User: The target is a DnaA ATPase domain-containing protein from an uncultured Veillonella species: MNTNKNTESTMVSKVALEDNMKDAVADVSSRLRELDYNPMILHGKADRTGQFLEQLKVYEADTIANWNIMEITGDILAKEYTDSVTYGHVADFMERFVKIDRLIVTNFDYVLEQADELEQRAIVRIITALRQNMRQIILTIEDDVLAYEANAIQDMIDLLNNATEVGIK

The starting design is an 83-residue minibinder: LTPEDIALQDQAEDNYLYLFFAKRKFPDASPATHDLFDRLDAAIKAFFSAPPGQYAPLQEDINRIKDELKGQIRRDQEEAARR

The two are predicted to dock like this:
């Protein structure tokens, strides 16, 4: 009889990368373009995931030159949603995301650890809508994703269970 | 806000994201579809500007317009396929 404990401890699928960053960038690019691993979580220190994202941009320069790419930090994303509700600009806020081909949310740690329930619900809603419309999502985190289970709402946990974690040394 | 108010906000935000992706998917839509895009946009913006006591009837308007829009998109697609 299988126990439920084995499935409860795993929120995110993990994928091993190639040994060097150049080969790892090529592998990630292929997976992103096929939408196999969407959302993709880049797990590593901020300077390393930042370097990885820059090398990815260079690697993909010719193939996605015309893409609309948004990069935003998790704390700014959450704050801008809350400001949009407070000041009556929710429509303008939501409109920002519908034209993008790739959303990159750096410091997703903030969303998992610090964002309130309404902010998390909105961020999940945006990511889910983008994924359902075949747009790419990349999230960066520094810490172990499991460390955030206490603050994450259920819809966020469900989103992460469909994400693929890629470790960046 | 009550749990019911939060649920209606969620629906309005979902519907606004739907509207934008539908507009990108059908840029050459019929005039009737374009009119419904404009009506849906206005209805959702009215929701975002309203106090919570008005949320329920505003969401009913949004749902009705969204249903009309889906029907009109289907008619546009059927007409295009027959040409």
């Amino acid at each position: 009889m299988n126990t439920n404990k084995n499935t409860e401890s795993t929120m995110v699928s993990k994928v091993a990368l190639e040994d060097n960053m150049k080969d790892a960038v090529a592998d990630v690019s292929s997976r992103l373009r096929e939408l196999d691993y969407n959302p993709m979580i880049l797990h590593g220190k901020a300077d390393r995931t930042g370097q990885f994202l820059e090398q990815l941009k260079v690697y993909e320069a010719d193939t996605i030159a015309n893409w609309n790419i948004m990069e935003i930090t998790g704390d700014i994303l959450a704050k801008e949603y809350t400001d949009s509700v407070t000041y009556g600009h929710v429509a303008d806020f939501m409109e920002r995301f519908v034209k993008i081909d790739r959303l990159i949310v750096t410091n997703f740690d903030y969303v998992l650890e610090q964002a309130d329930e309404l902010e998390q619900r909105a961020i999940v809603r945006i990511i889910t809508a983008l994924r359902q419309n075949m747009r790419q999502i990349i999230l960066t985190i520094e810490d172990d994703v499991l460390a955030y289970e206490a603050n994450a709402i259920q819809d966020m946990i469900d989103l992460l269970n469909n994400a693929t974690e890629v470790g960046i040394k | 806000l009550t749990p019911e108010d939060i649920a209606l906000q969620d629906q309005a935000e979902d519907n606004y994201l739907y509207l934008f992706f539908a507009k990108r998917k059908f840029p050459d839509a019929s005039p009737a579809t374009h009119d419904l895009f404009d009506r849906l946009d206005a209805a959702i913006k009215a929701f975002f500007s309203a106090p919570p006591g008005q949320y329920a009837p505003l969401q009913e308007d949004i749902n009705r317009i969204k249903d009309e829009l889906k029907g009109q998109i289907r008619r546009d697609q059927e007409e295009a396929a027959r040409r």

Where do they meet?

Advisor: The binder's first helix lies across a mostly helical site. The target offers nonpolar side chains, including Val90, Ala91, Met94, Val98 and Ala129, with Arg121 and Arg125 toward one end and Glu95 at the edge. Lys45 and Phe48 reach in from the binder's second helix. Nothing here is measured: all structures and effects on binding are computed predictions.

User: What happens in the first round, with the binder's Tyr16 to Leu?

Advisor: It gives a large predicted gain and becomes the parent. Tyr16 touches only the target's Ala91, whereas Leu reaches Val90, Ala91 and Met94. The binder's Phe20 also picks up Ala91 and Met94, although Lys45 and Phe48 lose Ala91. Leucine probably lets the first helix settle more closely onto this nonpolar patch.

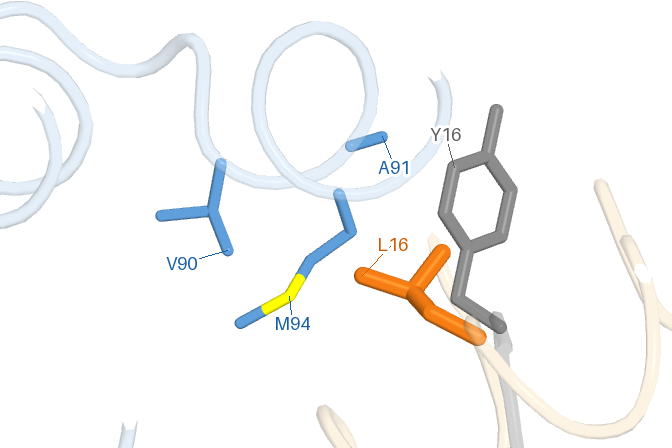
Tyr16 to Leu, with the old side chain gray, the new one orange, and target residues Val90, Ala91 and Met94 blue. These views use one predicted model apiece and draw its polar contacts as dashes; the text counts only contacts that most of the models share.

User: And Asp10 to Asn?

Advisor: The variant is predicted to bind much more weakly. Asp10 forms salt bridges with the target's Arg121 and Arg125, while Asn keeps just a hydrogen bond to Arg125. The two side chains are nearly the same size, which points to the negative charge as what matters.

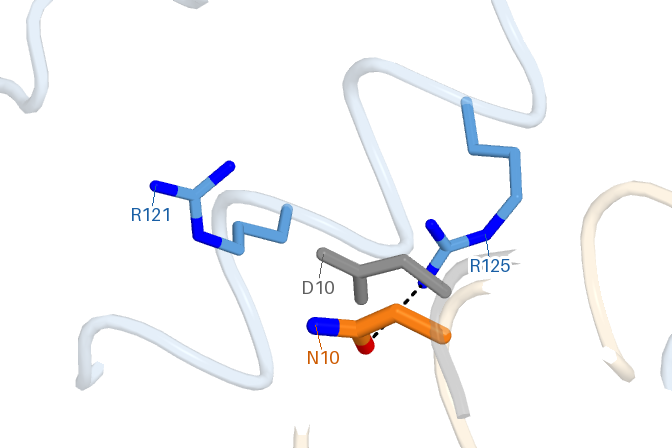
Asp10 to Asn beside target residues Arg121 and Arg125.

User: What about Phe21 to Ala?

Advisor: That is a large predicted loss. The parent's ring rests against the target's Val98, Ala129, Leu130 and Asn133. With Ala, the binder has no reliable placement, plausibly because a methyl group cannot cover that surface.

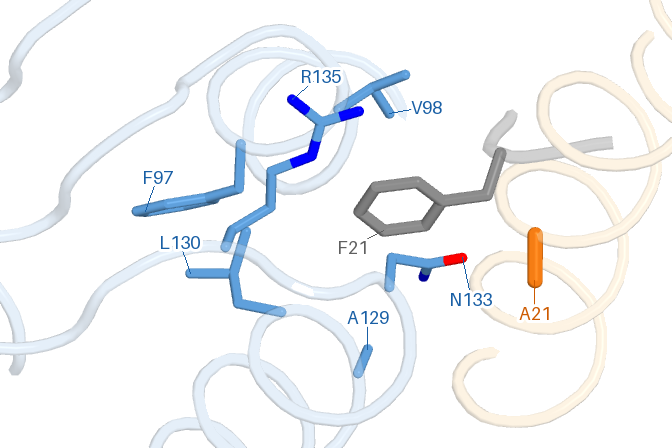
Phe21 to Ala near target residues Val98, Ala129, Leu130 and Asn133.

User: How does Phe20 to Val fare?

Advisor: It is predicted to impair binding. Phe20 spans the target's Ala91, Met94, Glu95 and Val98, and Val retains only the last two. It seems too short to reach the rest.

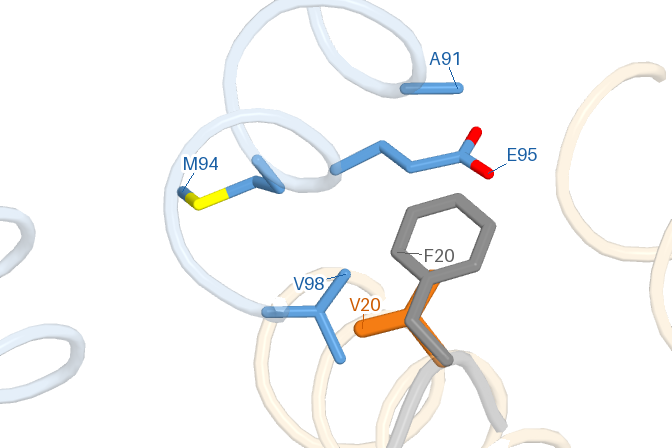
Phe20 to Val with target residues Ala91, Met94, Glu95 and Val98.

User: And Phe20 to Ile?

Advisor: This too is predicted to bind more weakly than the parent. Ile holds Met94, Glu95 and Val98 but misses Ala91, and the binder's Glu13 loses touch with Val90. Both Val and Ile branch next to the backbone, which may suit this helical position poorly.

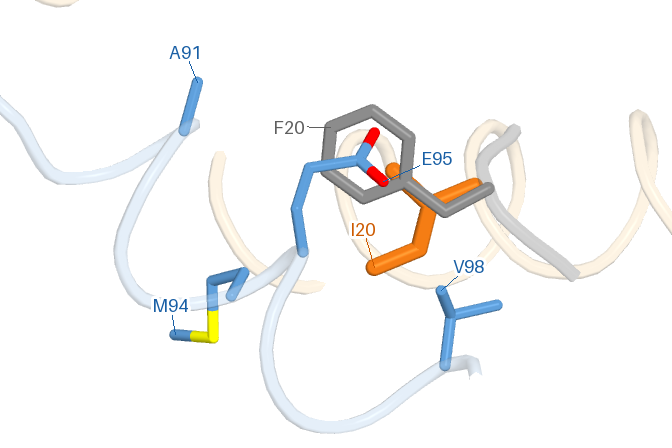
Phe20 to Ile with target residues Ala91, Met94, Glu95 and Val98.

User: What does Glu13 to Thr do?

Advisor: It is predicted to improve binding greatly, and it joins Leu16 in the new parent. Glu13 has a salt bridge to the target's Arg125, a hydrogen bond to Tyr81, and contacts with Val90 and Met94. Thr simply sits against Met94 and Arg125, while the binder's Ile6 adds Arg121. The contacts alone don't explain the gain. Perhaps a long, charged side chain is costly to bury beside Met94.

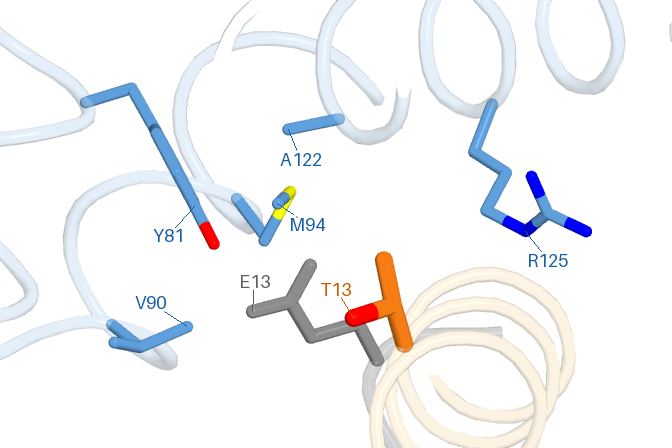
Glu13 to Thr among target residues Tyr81, Val90, Met94 and Arg125.

User: What comes of Phe21 to Ile?

Advisor: A large predicted loss. In this parent, Phe21 touches the target's Val98, Ala129, Leu130, Asn133 and Arg135, and Ile keeps only Asn133. Being nonpolar is apparently not enough without the ring's reach.

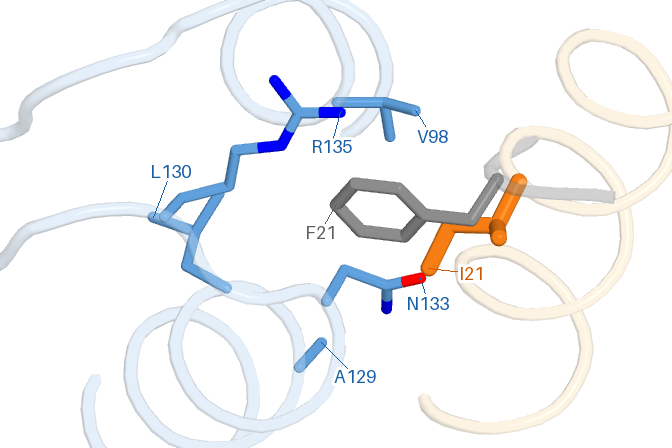
Phe21 to Ile near target residues Val98, Ala129, Leu130, Asn133 and Arg135.

User: Suppose Ile6 to Met, Asp10 to Asn, Leu16 to Glu and Phe20 to His come together?

Advisor: The combination is predicted to bind far more weakly, and its position on the target is uncertain. It removes the charge that pairs with both arginines, alters the side chain facing the target's Leu118, and puts polar groups where Leu16 and Phe20 cover Ala91 and Met94. Asn10 is already unfavorable alone, but the others' shares are unknown.

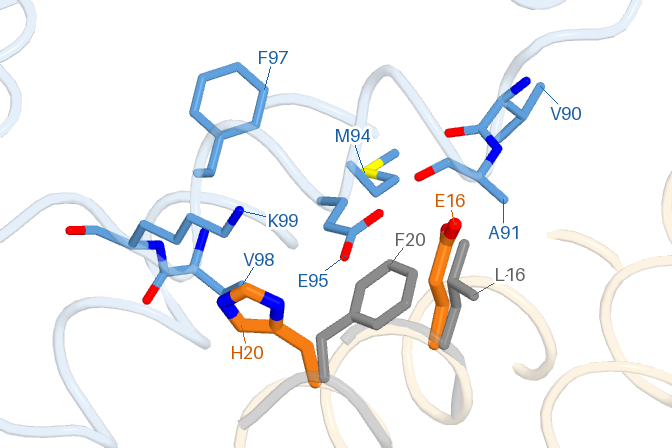
Phe20 to His and Leu16 to Glu, laid onto the parent's pose, near target residues Ala91, Met94, Glu95 and Val98.

User: And Asp10 to Asn, Asp14 to Glu, Phe20 to Thr and Phe21 to Tyr?

Advisor: Together they are predicted to impair binding severely. No dependable arrangement emerges, so the new contacts are unknown. The parent's Asp14 pairs with the target's Arg125, and Glu keeps that charge on a longer arm. Thr removes one ring and Tyr adds a hydroxyl to the other. With Asn10 present again, none of these can be judged separately.

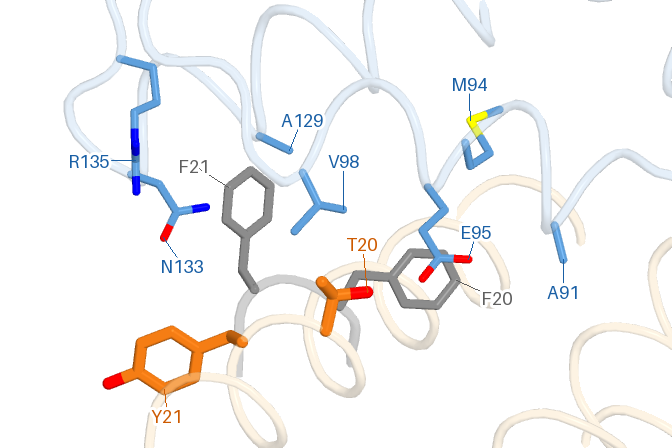
Phe21 to Tyr and Phe20 to Thr near target residues Met94, Glu95, Val98, Ala129 and Asn133.

User: What about Thr13 to Gly, Asp14 to Tyr, Leu17 to Ile and Phe21 to Trp?

Advisor: The predicted loss is large, again without a trustworthy placement. In the parent, binder positions 13, 14 and 17 all touch the target's Arg125. Gly tends to destabilize helices, Tyr cannot form Asp14's salt bridge, Ile changes the shape beside Met94, and Trp may be too bulky near Ala129. Any of these could contribute.

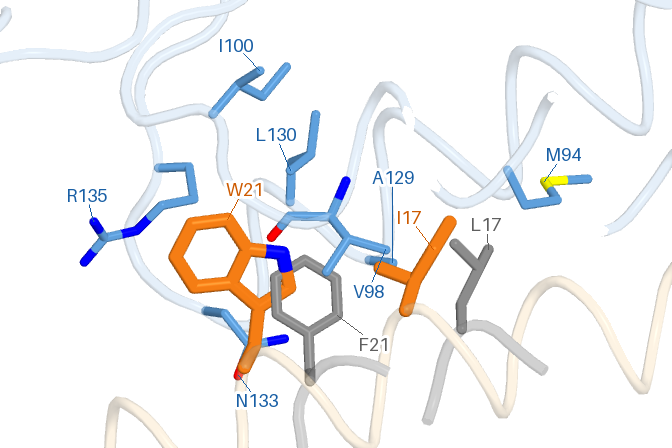
Phe21 to Trp and Leu17 to Ile near target residues Met94, Val98, Ala129, Leu130 and Asn133.

User: How do Asp10 to Gln, Phe20 to Tyr, Phe21 to Leu and Phe48 to Gln fare?

Advisor: This variant is predicted to bind much more weakly, and how it sits is unclear. It gives up the charge at position 10 and the ring at 21, both changes that fare poorly in earlier rounds. It also adds a hydroxyl at 20 and a polar side chain opposite the target's Val90, though neither is isolated here.

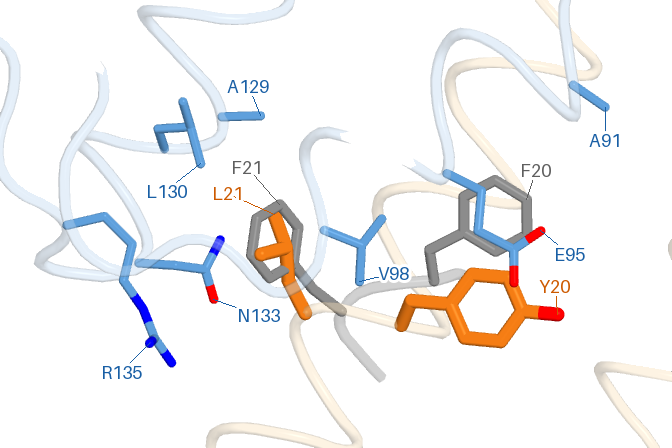
Phe21 to Leu and Phe20 to Tyr near target residues Ala91, Glu95, Val98, Ala129 and Asn133.

User: And Ile6 to Val, Asp10 to Gln, Phe20 to Leu and Phe48 to Met?

Advisor: They bring a large predicted loss. Val6 only grazes the target's Leu118 and Arg121, and Gln10 touches Arg121 but forms neither salt bridge. Leu20 lets go of Ala91, Met48 keeps Val90, and the binder's Leu17 gains Ile126. The missing charge is a likely contributor, given Asn10, but cannot be assigned the whole effect.

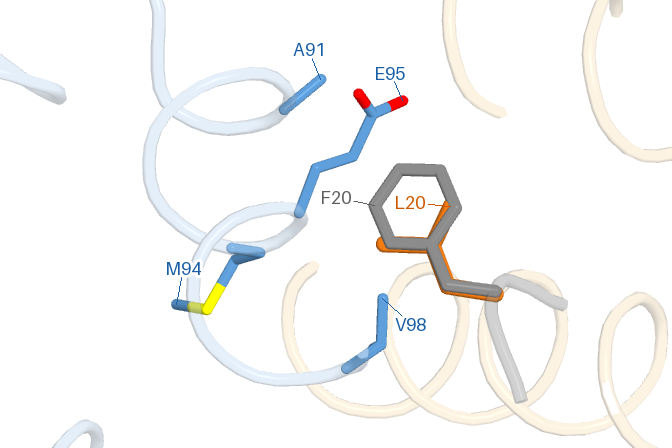
Phe20 to Leu with target residues Ala91, Met94, Glu95 and Val98.

User: What does Asp61 to Glu do?

Advisor: Predicted binding is essentially unchanged, and the parent stays. This position is on the binder's third helix, where neither side chain makes lasting contact with the target.

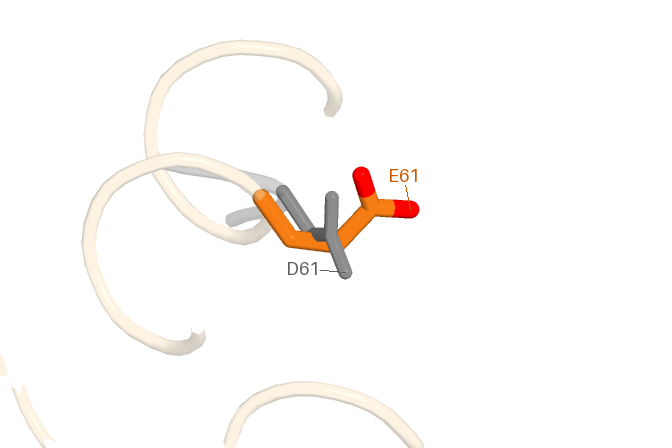
Asp61 to Glu, with no target residue close enough to be drawn.

User: What about Leu17 to Ile alone?

Advisor: It is predicted to impair binding sharply. Leu17 lies against the target's Met94, Arg125 and Ala129. Ile loses Met94, and the binder's neighboring Phe21 loses Leu130 and Arg135. The two side chains have the same atoms, so shape appears decisive: moving the branch seems to disturb the packing a helical turn away.

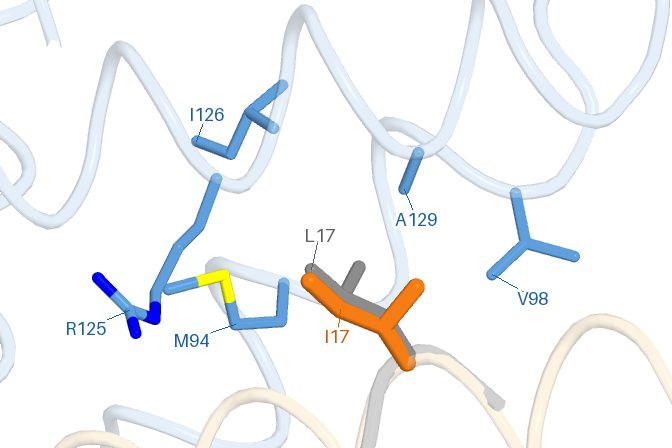
Leu17 to Ile among target residues Met94, Arg125 and Ala129.

User: And Phe21 to Leu alone?

Advisor: The design is predicted to bind far more weakly. Leu keeps the target's Val98 and Asn133 but misses Ala129, Leu130 and Arg135. Like Ala and Ile, it seems unable to replace the ring's broad face.

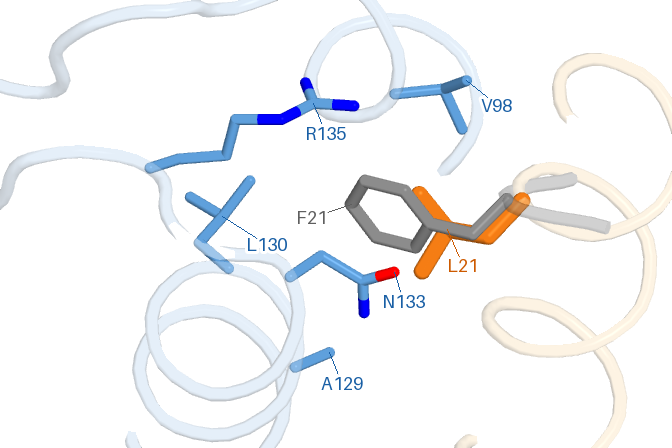
Phe21 to Leu near target residues Val98, Ala129, Leu130, Asn133 and Arg135.

User: What happens with Leu16 to Phe, Tyr18 to Phe, Phe20 to Leu and Gln59 to Asn?

Advisor: The set gives a predicted gain, and all four are carried forward. Phe16 keeps the target's Ala91 and Met94 and adds Glu95. Leu20 holds Met94, Glu95 and Val98 but gives up Ala91, which the binder's Phe48 regains. The binder's Asp41 comes near Glu95, a possible repulsion. Positions 18 and 59 have no steady target contact before or after.

Moving the ring from 20 to 16 may cover the patch better, but no single mutation can take the credit. Leu20 touches the same residues as Ile20, so its contacts alone don't explain the result.

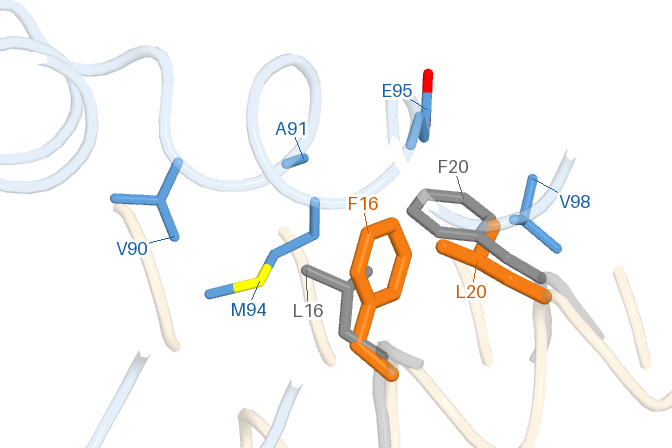
Phe20 to Leu and Leu16 to Phe with target residues Val90, Ala91, Met94, Glu95 and Val98.

User: Which design comes out best overall?

Advisor: That last one, which is predicted to bind much more tightly than the start and has a confidently modelled interface. It carries Thr13, Phe16, Phe18, Leu20 and Asn59: LTPEDIALQDQATDNFLFLLFAKRKFPDASPATHDLFDRLDAAIKAFFSAPPGQYAPLNEDINRIKDELKGQIRRDQEEAARR

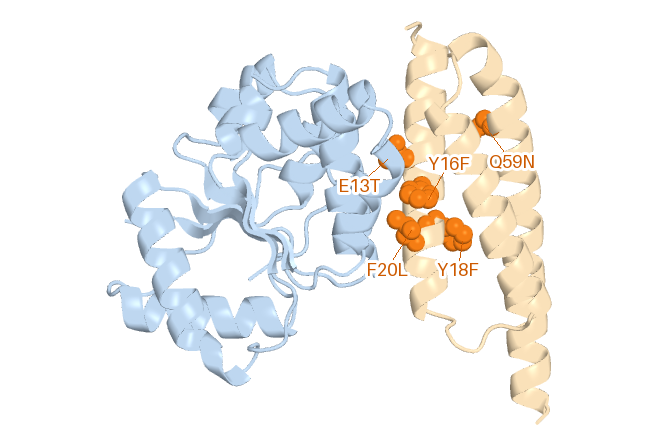
The whole final complex, with the target pale blue, the binder pale orange, and side chains that differ from the start as orange spheres.

User: So what does this target want from a binder?

Advisor: The predictions favor a helix with an acidic stretch followed by a closely fitted nonpolar face. Asp10 should face the target's Arg121 and Arg125, and compact Thr is preferred to Glu at 13. Leu17 fits against Met94 and Ala129, and Phe21 spans Val98, Ala129, Leu130 and Asn133. Binder positions 16 and 20 want nonpolar side chains over the target's Ala91, Met94 and Val98, with Phe16 and Leu20 in the best design. Ile6, Asp14 and Phe48 add contacts, though none is changed alone.

The predictions argue against neutralizing position 10, shrinking the ring at 21, and placing side chains that branch next to the backbone at 17 or 20.